Designing an antibody against a Leptolinea DUF1858 protein

The target was a DUF1858 domain-containing protein from Leptolinea: MAFTLDTMIGTILDDPKAKEIIEQYTPRAYSDPMVGMIRGMTINNVLAMPQAALMGINREKAEKLLAELNSRMG

The starting antibody Fv had a heavy chain (HC) and a light chain (LC), each numbered sequentially: VH: QVQLVQSGAEVKKPGASVKVSCKASGYTFKSHLMNWVRQAPGQGLEWMGWIAPLFGVGNYAQKVQGRVTMTADTSTSTAYMDLRSLRSDDTAVYYCARSPDPRYTGYSNALDVWGQGTTVTVSS VL: DIVMTQTPLSLSVTPGQPASISCKSSQSLVTGSGNLKLYWYLQKPGQPPQLLIYEGSNRASGVPDRFSGSGSGTDFTLKISRVEAEDVGIYYCMQTLQHPLTFGQGTKVEIK

Every binding outcome here is a prediction drawn from computed structures, and nothing was measured.

The first mutant, HC R103I, was predicted to leave binding about the same. The arginine had only grazed target Y30 through P33, and isoleucine still brushed Y30, so there was apparently little to lose. HC F55 gained a backbone hydrogen bond to target Q51, but the starting design remained the current lead.

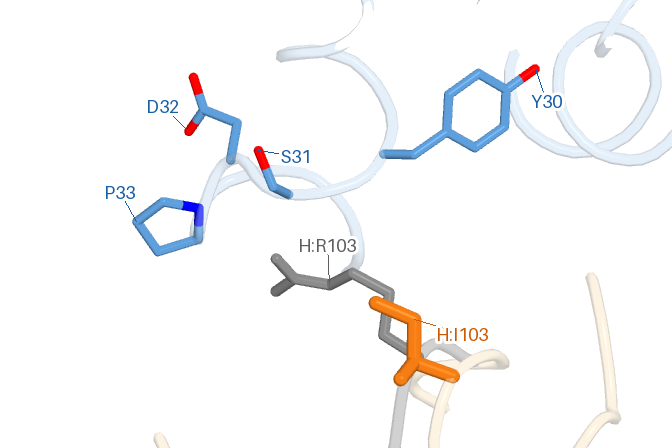
HC R103I is shown with target Y30, S31, D32 and P33, with the old side chain gray, the new one orange and the target residues blue. In every panel, a dashed line is a polar contact in that particular model; a bond that most other predictions lack is treated as absent in the text.

LC S33K was expected to reduce affinity. This CDR-L1 serine had hydrogen-bonded to target D15 through both backbone and side chain, while resting against target K17 and bonding to its backbone. The lysine mutant could not be placed reliably, perhaps because a long, positive side chain could not reproduce those close contacts beside another lysine.

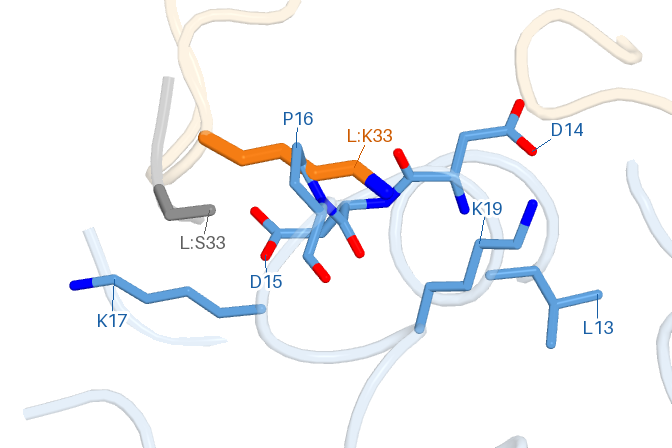
LC S33K is overlaid on the earlier pose, near target D14, D15, P16 and K17.

LC E55Y, in CDR-L2, was predicted to boost binding. Glutamate had held a negative charge close to target D14, whereas tyrosine hydrogen-bonded to it, plausibly turning repulsion into attraction. Backbone hydrogen bonds also appeared from LC G34 to target D15 and from HC F55 to target Q51, and LC T31 met target M1. This mutant became the current lead.

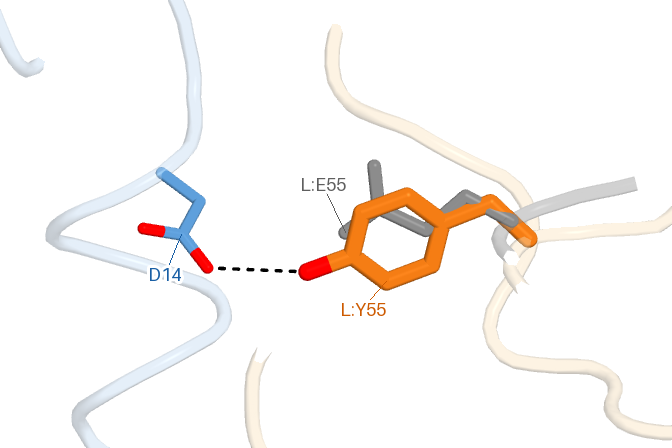
LC E55Y is shown beside target D14.

HC N109L brought a large predicted loss. In the current lead, this CDR-H3 asparagine lay against target M8 and hydrogen-bonded to the backbone of target G40. Leucine is similar in size but has no polar group to make that bond, which may explain why no dependable binding arrangement emerged.

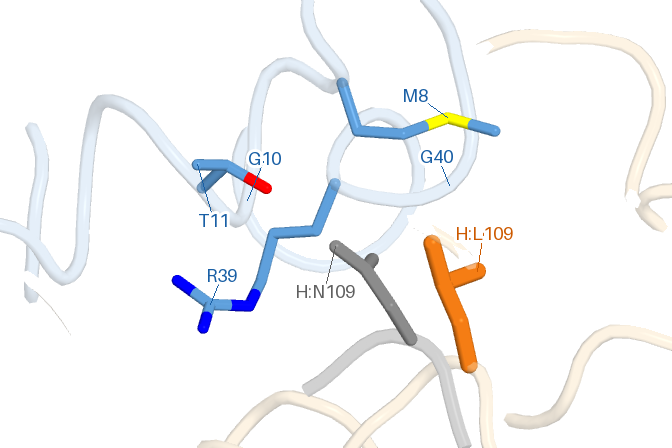
HC N109L appears with target M8, G10, T11, R39 and G40.

LC S33V was computed to be unfavorable. Valine kept the backbone hydrogen bond to target D15 but lost the side-chain bond and the packing against target K17. This suggested that the serine hydroxyl, a good partner for a carboxylate, contributed something of its own.

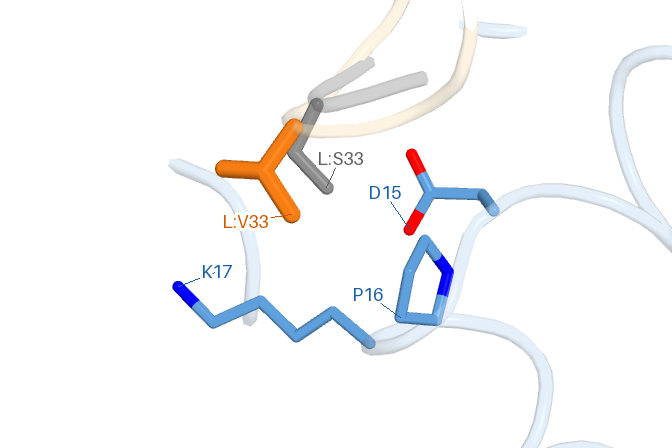
LC S33V is drawn with target D15, P16 and K17.

HC K30I was predicted to be tolerated, without benefit, and was not kept. Both side chains at this CDR-H1 position merely skimmed target M37. Elsewhere, LC S33 gained a hydrogen bond to the backbone of target K17, while HC F55 lost its bond to target Q51.

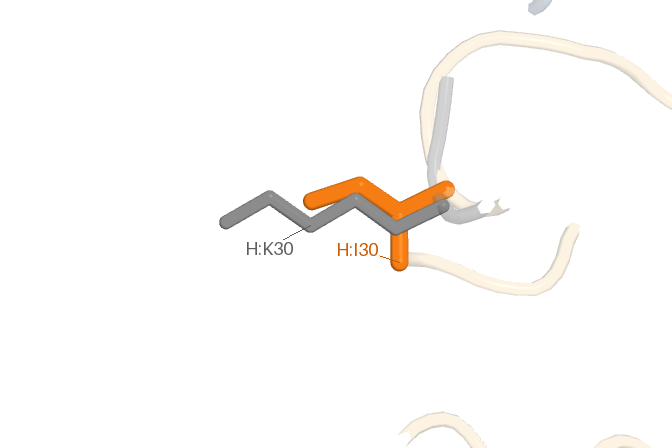
HC K30I is shown with no target residue close enough to draw.

LC S33R was expected to reduce affinity sharply. Like valine, arginine retained only the backbone hydrogen bond to target D15. Both positive replacements had now fared poorly despite the nearby aspartates, so a small hydrogen-bonding group seemed to matter more here than an opposite charge.

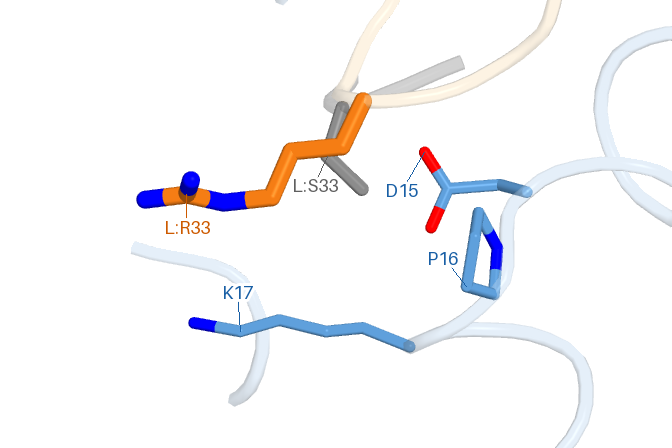
LC S33R appears beside target D15, P16 and K17.

HC A52R was predicted to be severely damaging. The CDR-H2 alanine had made only glancing contact with target M37, yet the mutant had no credible docked position. A long, charged side chain probably could not be accommodated next to this hydrophobic part of the target.

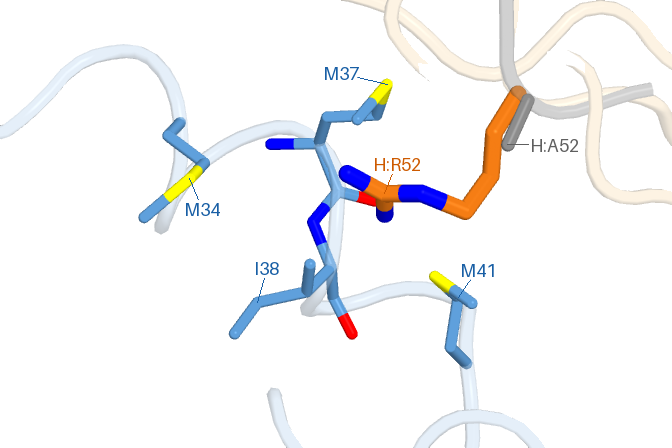
HC A52R is laid onto the earlier pose, with target M34, M37, I38 and M41.

For HC L33N, in CDR-H1, the predicted loss was large. Leucine had nestled against target M37, G40 and M41, and with asparagine the complex could not be modeled with confidence. Methionine side chains favor nonpolar neighbors, so an amide was probably a poor substitute.

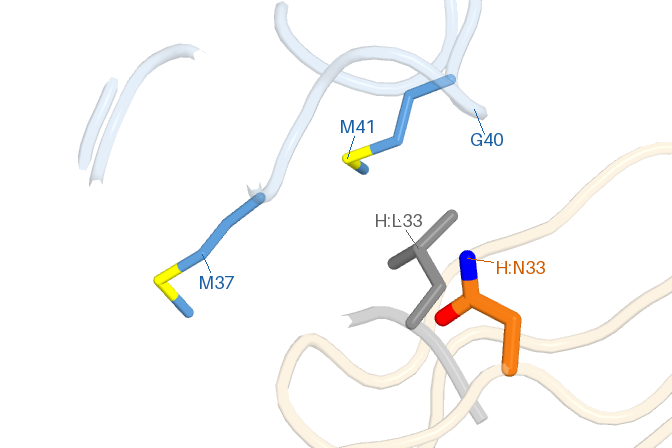
HC L33N is shown with target M37, G40 and M41.

LC Y55L was computed to be highly unfavorable. It removed the hydroxyl that had bonded to target D14 and left the binding geometry uncertain. Since leucine is also neutral, the tyrosine's advantage seemed to involve more than removing the original negative charge.

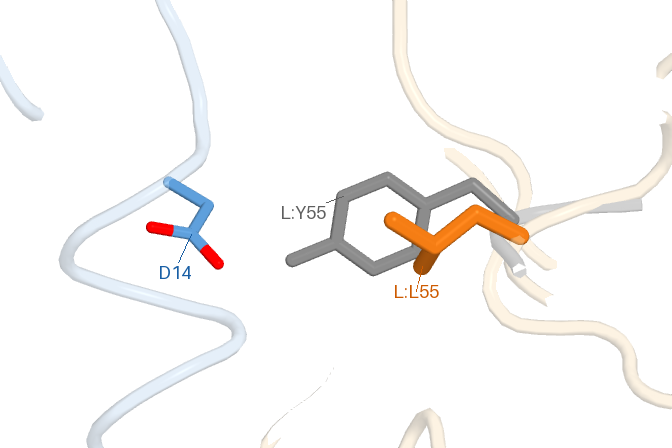
LC Y55L is drawn next to target D14.

LC Y55K was predicted to diminish binding greatly. Lysine could in principle have replaced the hydrogen bond to target D14 with a salt bridge, but no reliable complex resulted. Taken with the leucine mutant, this suggested that the site favored the tyrosine's ring and precisely positioned hydroxyl.

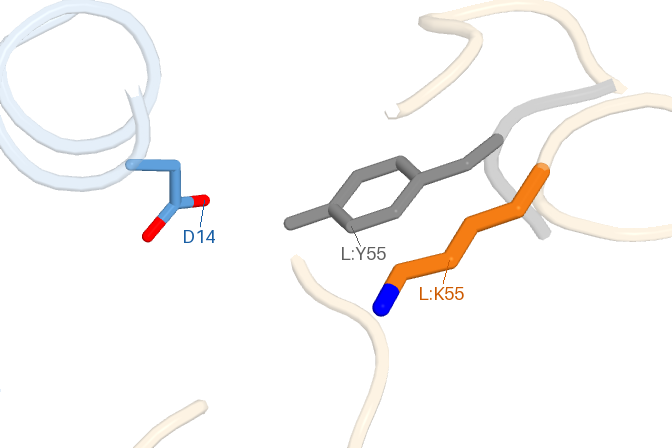
LC Y55K appears with target D14.

HC A52V was expected to reduce affinity substantially. Although alanine had scarcely reached target M37, even this modest, nonpolar enlargement left the antibody without a convincing placement. The shared result for valine and arginine pointed to limited room, possibly within the antibody itself.

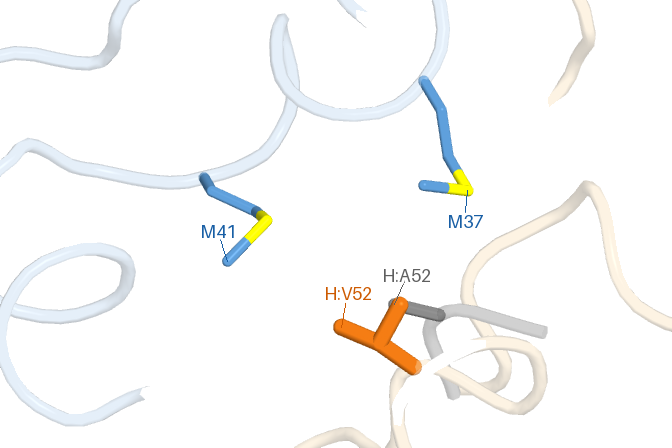
HC A52V is shown near target M37 and M41.

Predicted binding was essentially unchanged by HC K30T, and the current lead stood. Threonine grazed target M37 just as lysine and isoleucine had. Such indifference to charged, hydrophobic and polar side chains was consistent with a position at the edge of the interface.

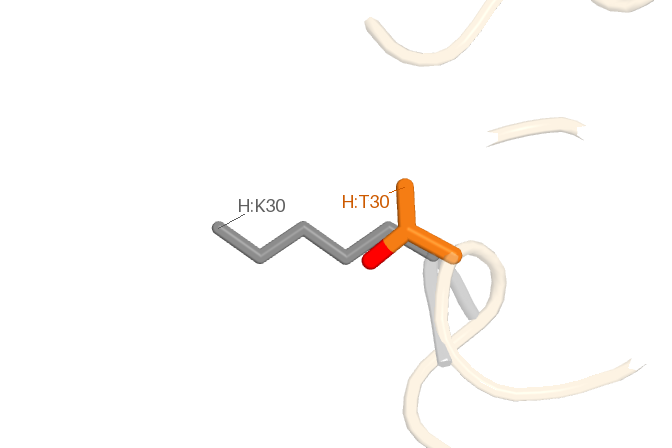
HC K30T appears without target residues, as none lies near enough.

LC L97F, in CDR-L3, was predicted to diminish binding. Leucine had lightly touched target D6 and M8, whereas phenylalanine packed against target T7 and T11 and made backbone hydrogen bonds with M8 and T11. LC T31 also gained a bond to target D15, and LC H99 reached target T42. However, the backbone bonds from LC S33 to target D15 and from HC F55 to target Q51 disappeared, as did the contact of LC T31 with target M1. Those losses may have outweighed the gains, though the contacts alone did not settle the matter.

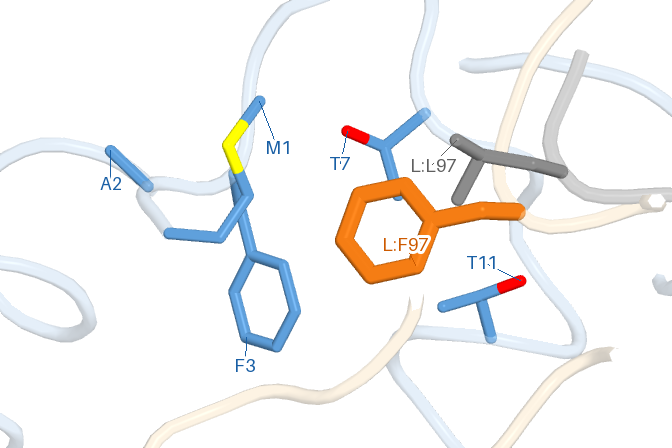
LC L97F is drawn with target M1, A2, F3, T7 and T11.

LC H99Y was expected to enhance affinity. Tyrosine preserved this CDR-L3 histidine's packing against target M8 and its hydrogen bond to the backbone of target G40, and added contact with target T42. The antibody also shifted, bringing HC F55, V57 and N59 against target M41, A48 and N45, respectively. In exchange, HC L33, F55 and P102 lost their respective contacts with target M41, Q51 and R39. The larger ring may have filled the site better, although its direct effect could not be separated from the shift. The mutation joined LC E55Y in the current lead.

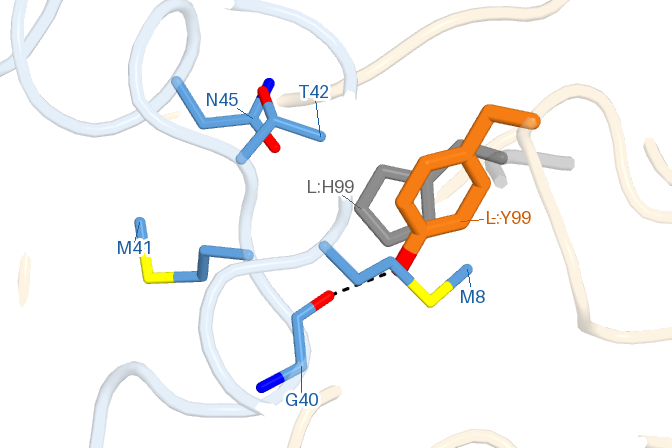
LC H99Y appears among target M8, G40, M41, T42 and N45.

A large predicted loss followed HC W50H. The CDR-H2 tryptophan had lain against target M41 and N45, and the mutant could not be docked with any certainty. The smaller, more polar histidine probably could not replace the broad packing surface of the indole ring.

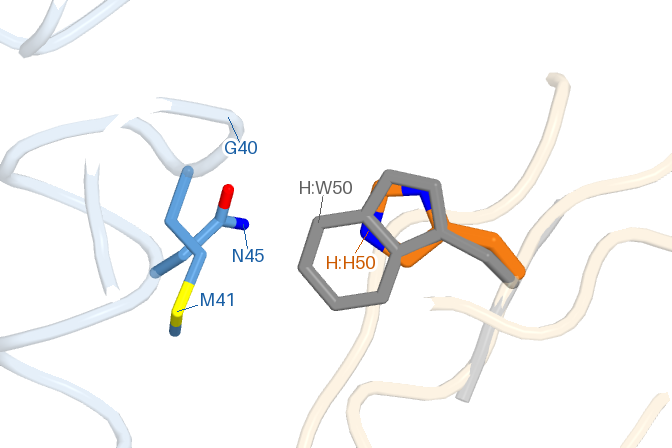
HC W50H is superimposed on the earlier pose, with target G40, M41 and N45.

LC T96V was predicted to be advantageous. Both residues only brushed target M8, so direct contact did not explain the result. Elsewhere, HC L33 regained target M41, HC P102 regained target R39, and HC N109 settled against target G40, while HC N59 left target N45. Exchanging a hydroxyl for a methyl group in CDR-L3 may have adjusted how the neighboring loops sat. The mutation was carried forward.

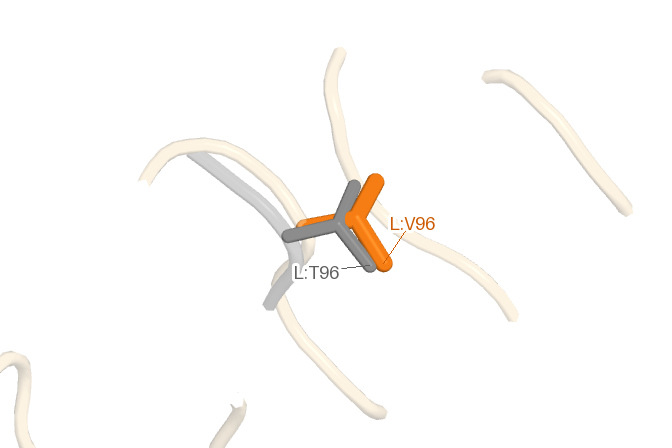
LC T96V is shown with no target residue within drawing range.

HC N109D was computed to be unfavorable. Asparagine had packed against target M8 and G40 and bonded to the G40 backbone, but aspartate kept only a faint contact with M8. HC L33 moved from target M41 to G40, and HC N59 and P102 picked up target N45 and G36, respectively. Neither aspartate nor leucine normally donates a side-chain hydrogen bond, so both results fitted a need for the amide as a donor.

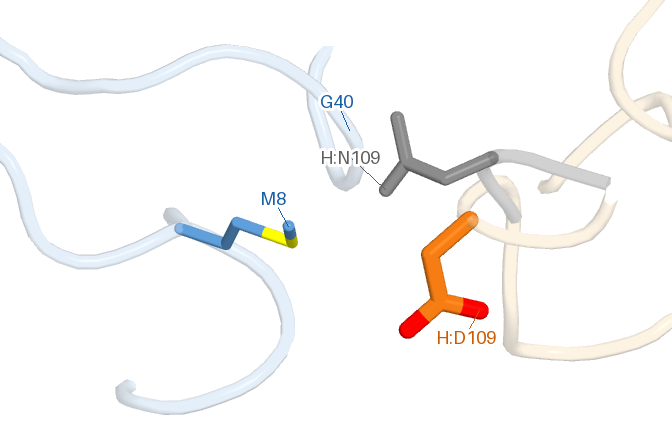
HC N109D is drawn beside target M8 and G40.

The best design overall combined LC E55Y, LC T96V and LC H99Y, and was predicted to bind far better than the starting antibody: VH: QVQLVQSGAEVKKPGASVKVSCKASGYTFKSHLMNWVRQAPGQGLEWMGWIAPLFGVGNYAQKVQGRVTMTADTSTSTAYMDLRSLRSDDTAVYYCARSPDPRYTGYSNALDVWGQGTTVTVSS VL: DIVMTQTPLSLSVTPGQPASISCKSSQSLVTGSGNLKLYWYLQKPGQPPQLLIYYGSNRASGVPDRFSGSGSGTDFTLKISRVEAEDVGIYYCMQVLQYPLTFGQGTKVEIK

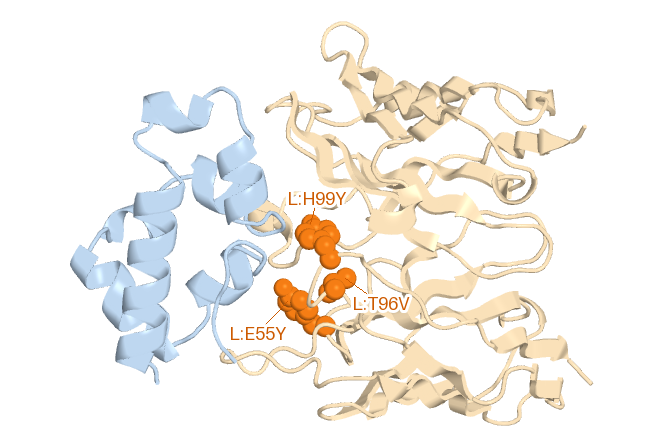
The final complex is shown with the target pale blue, the binder pale orange and the side chains that differ from the start as orange spheres.

Overall, the predictions favored hydrophobic and aromatic cover for the target's methionine-rich surface. In the final, confidently modeled interface, HC L33 and W50 lay against target M41, while HC L54, F55 and V57 together covered target M34, M37, I38, A48 and M49. HC P102 and R103 added packing around target M37. At target M8 and G40, the preferred residues combined packing with a hydrogen bond to the target backbone, as HC N109 and LC Y99 both did, with nonpolar LC V96 apparently helping indirectly.

Near target D14 and D15, the predictions favored neutral, hydroxyl-bearing side chains, small at LC S33 and aromatic at LC Y55. Their exact contacts were less certain, since the final model showed LC S33 packing against target D14 and neither residue's earlier hydrogen bonds. The changes to avoid were charged or aliphatic replacements at those two positions, added bulk at HC A52, phenylalanine in place of LC L97, more polar replacements for HC L33 or W50, and loss of the amide at HC N109.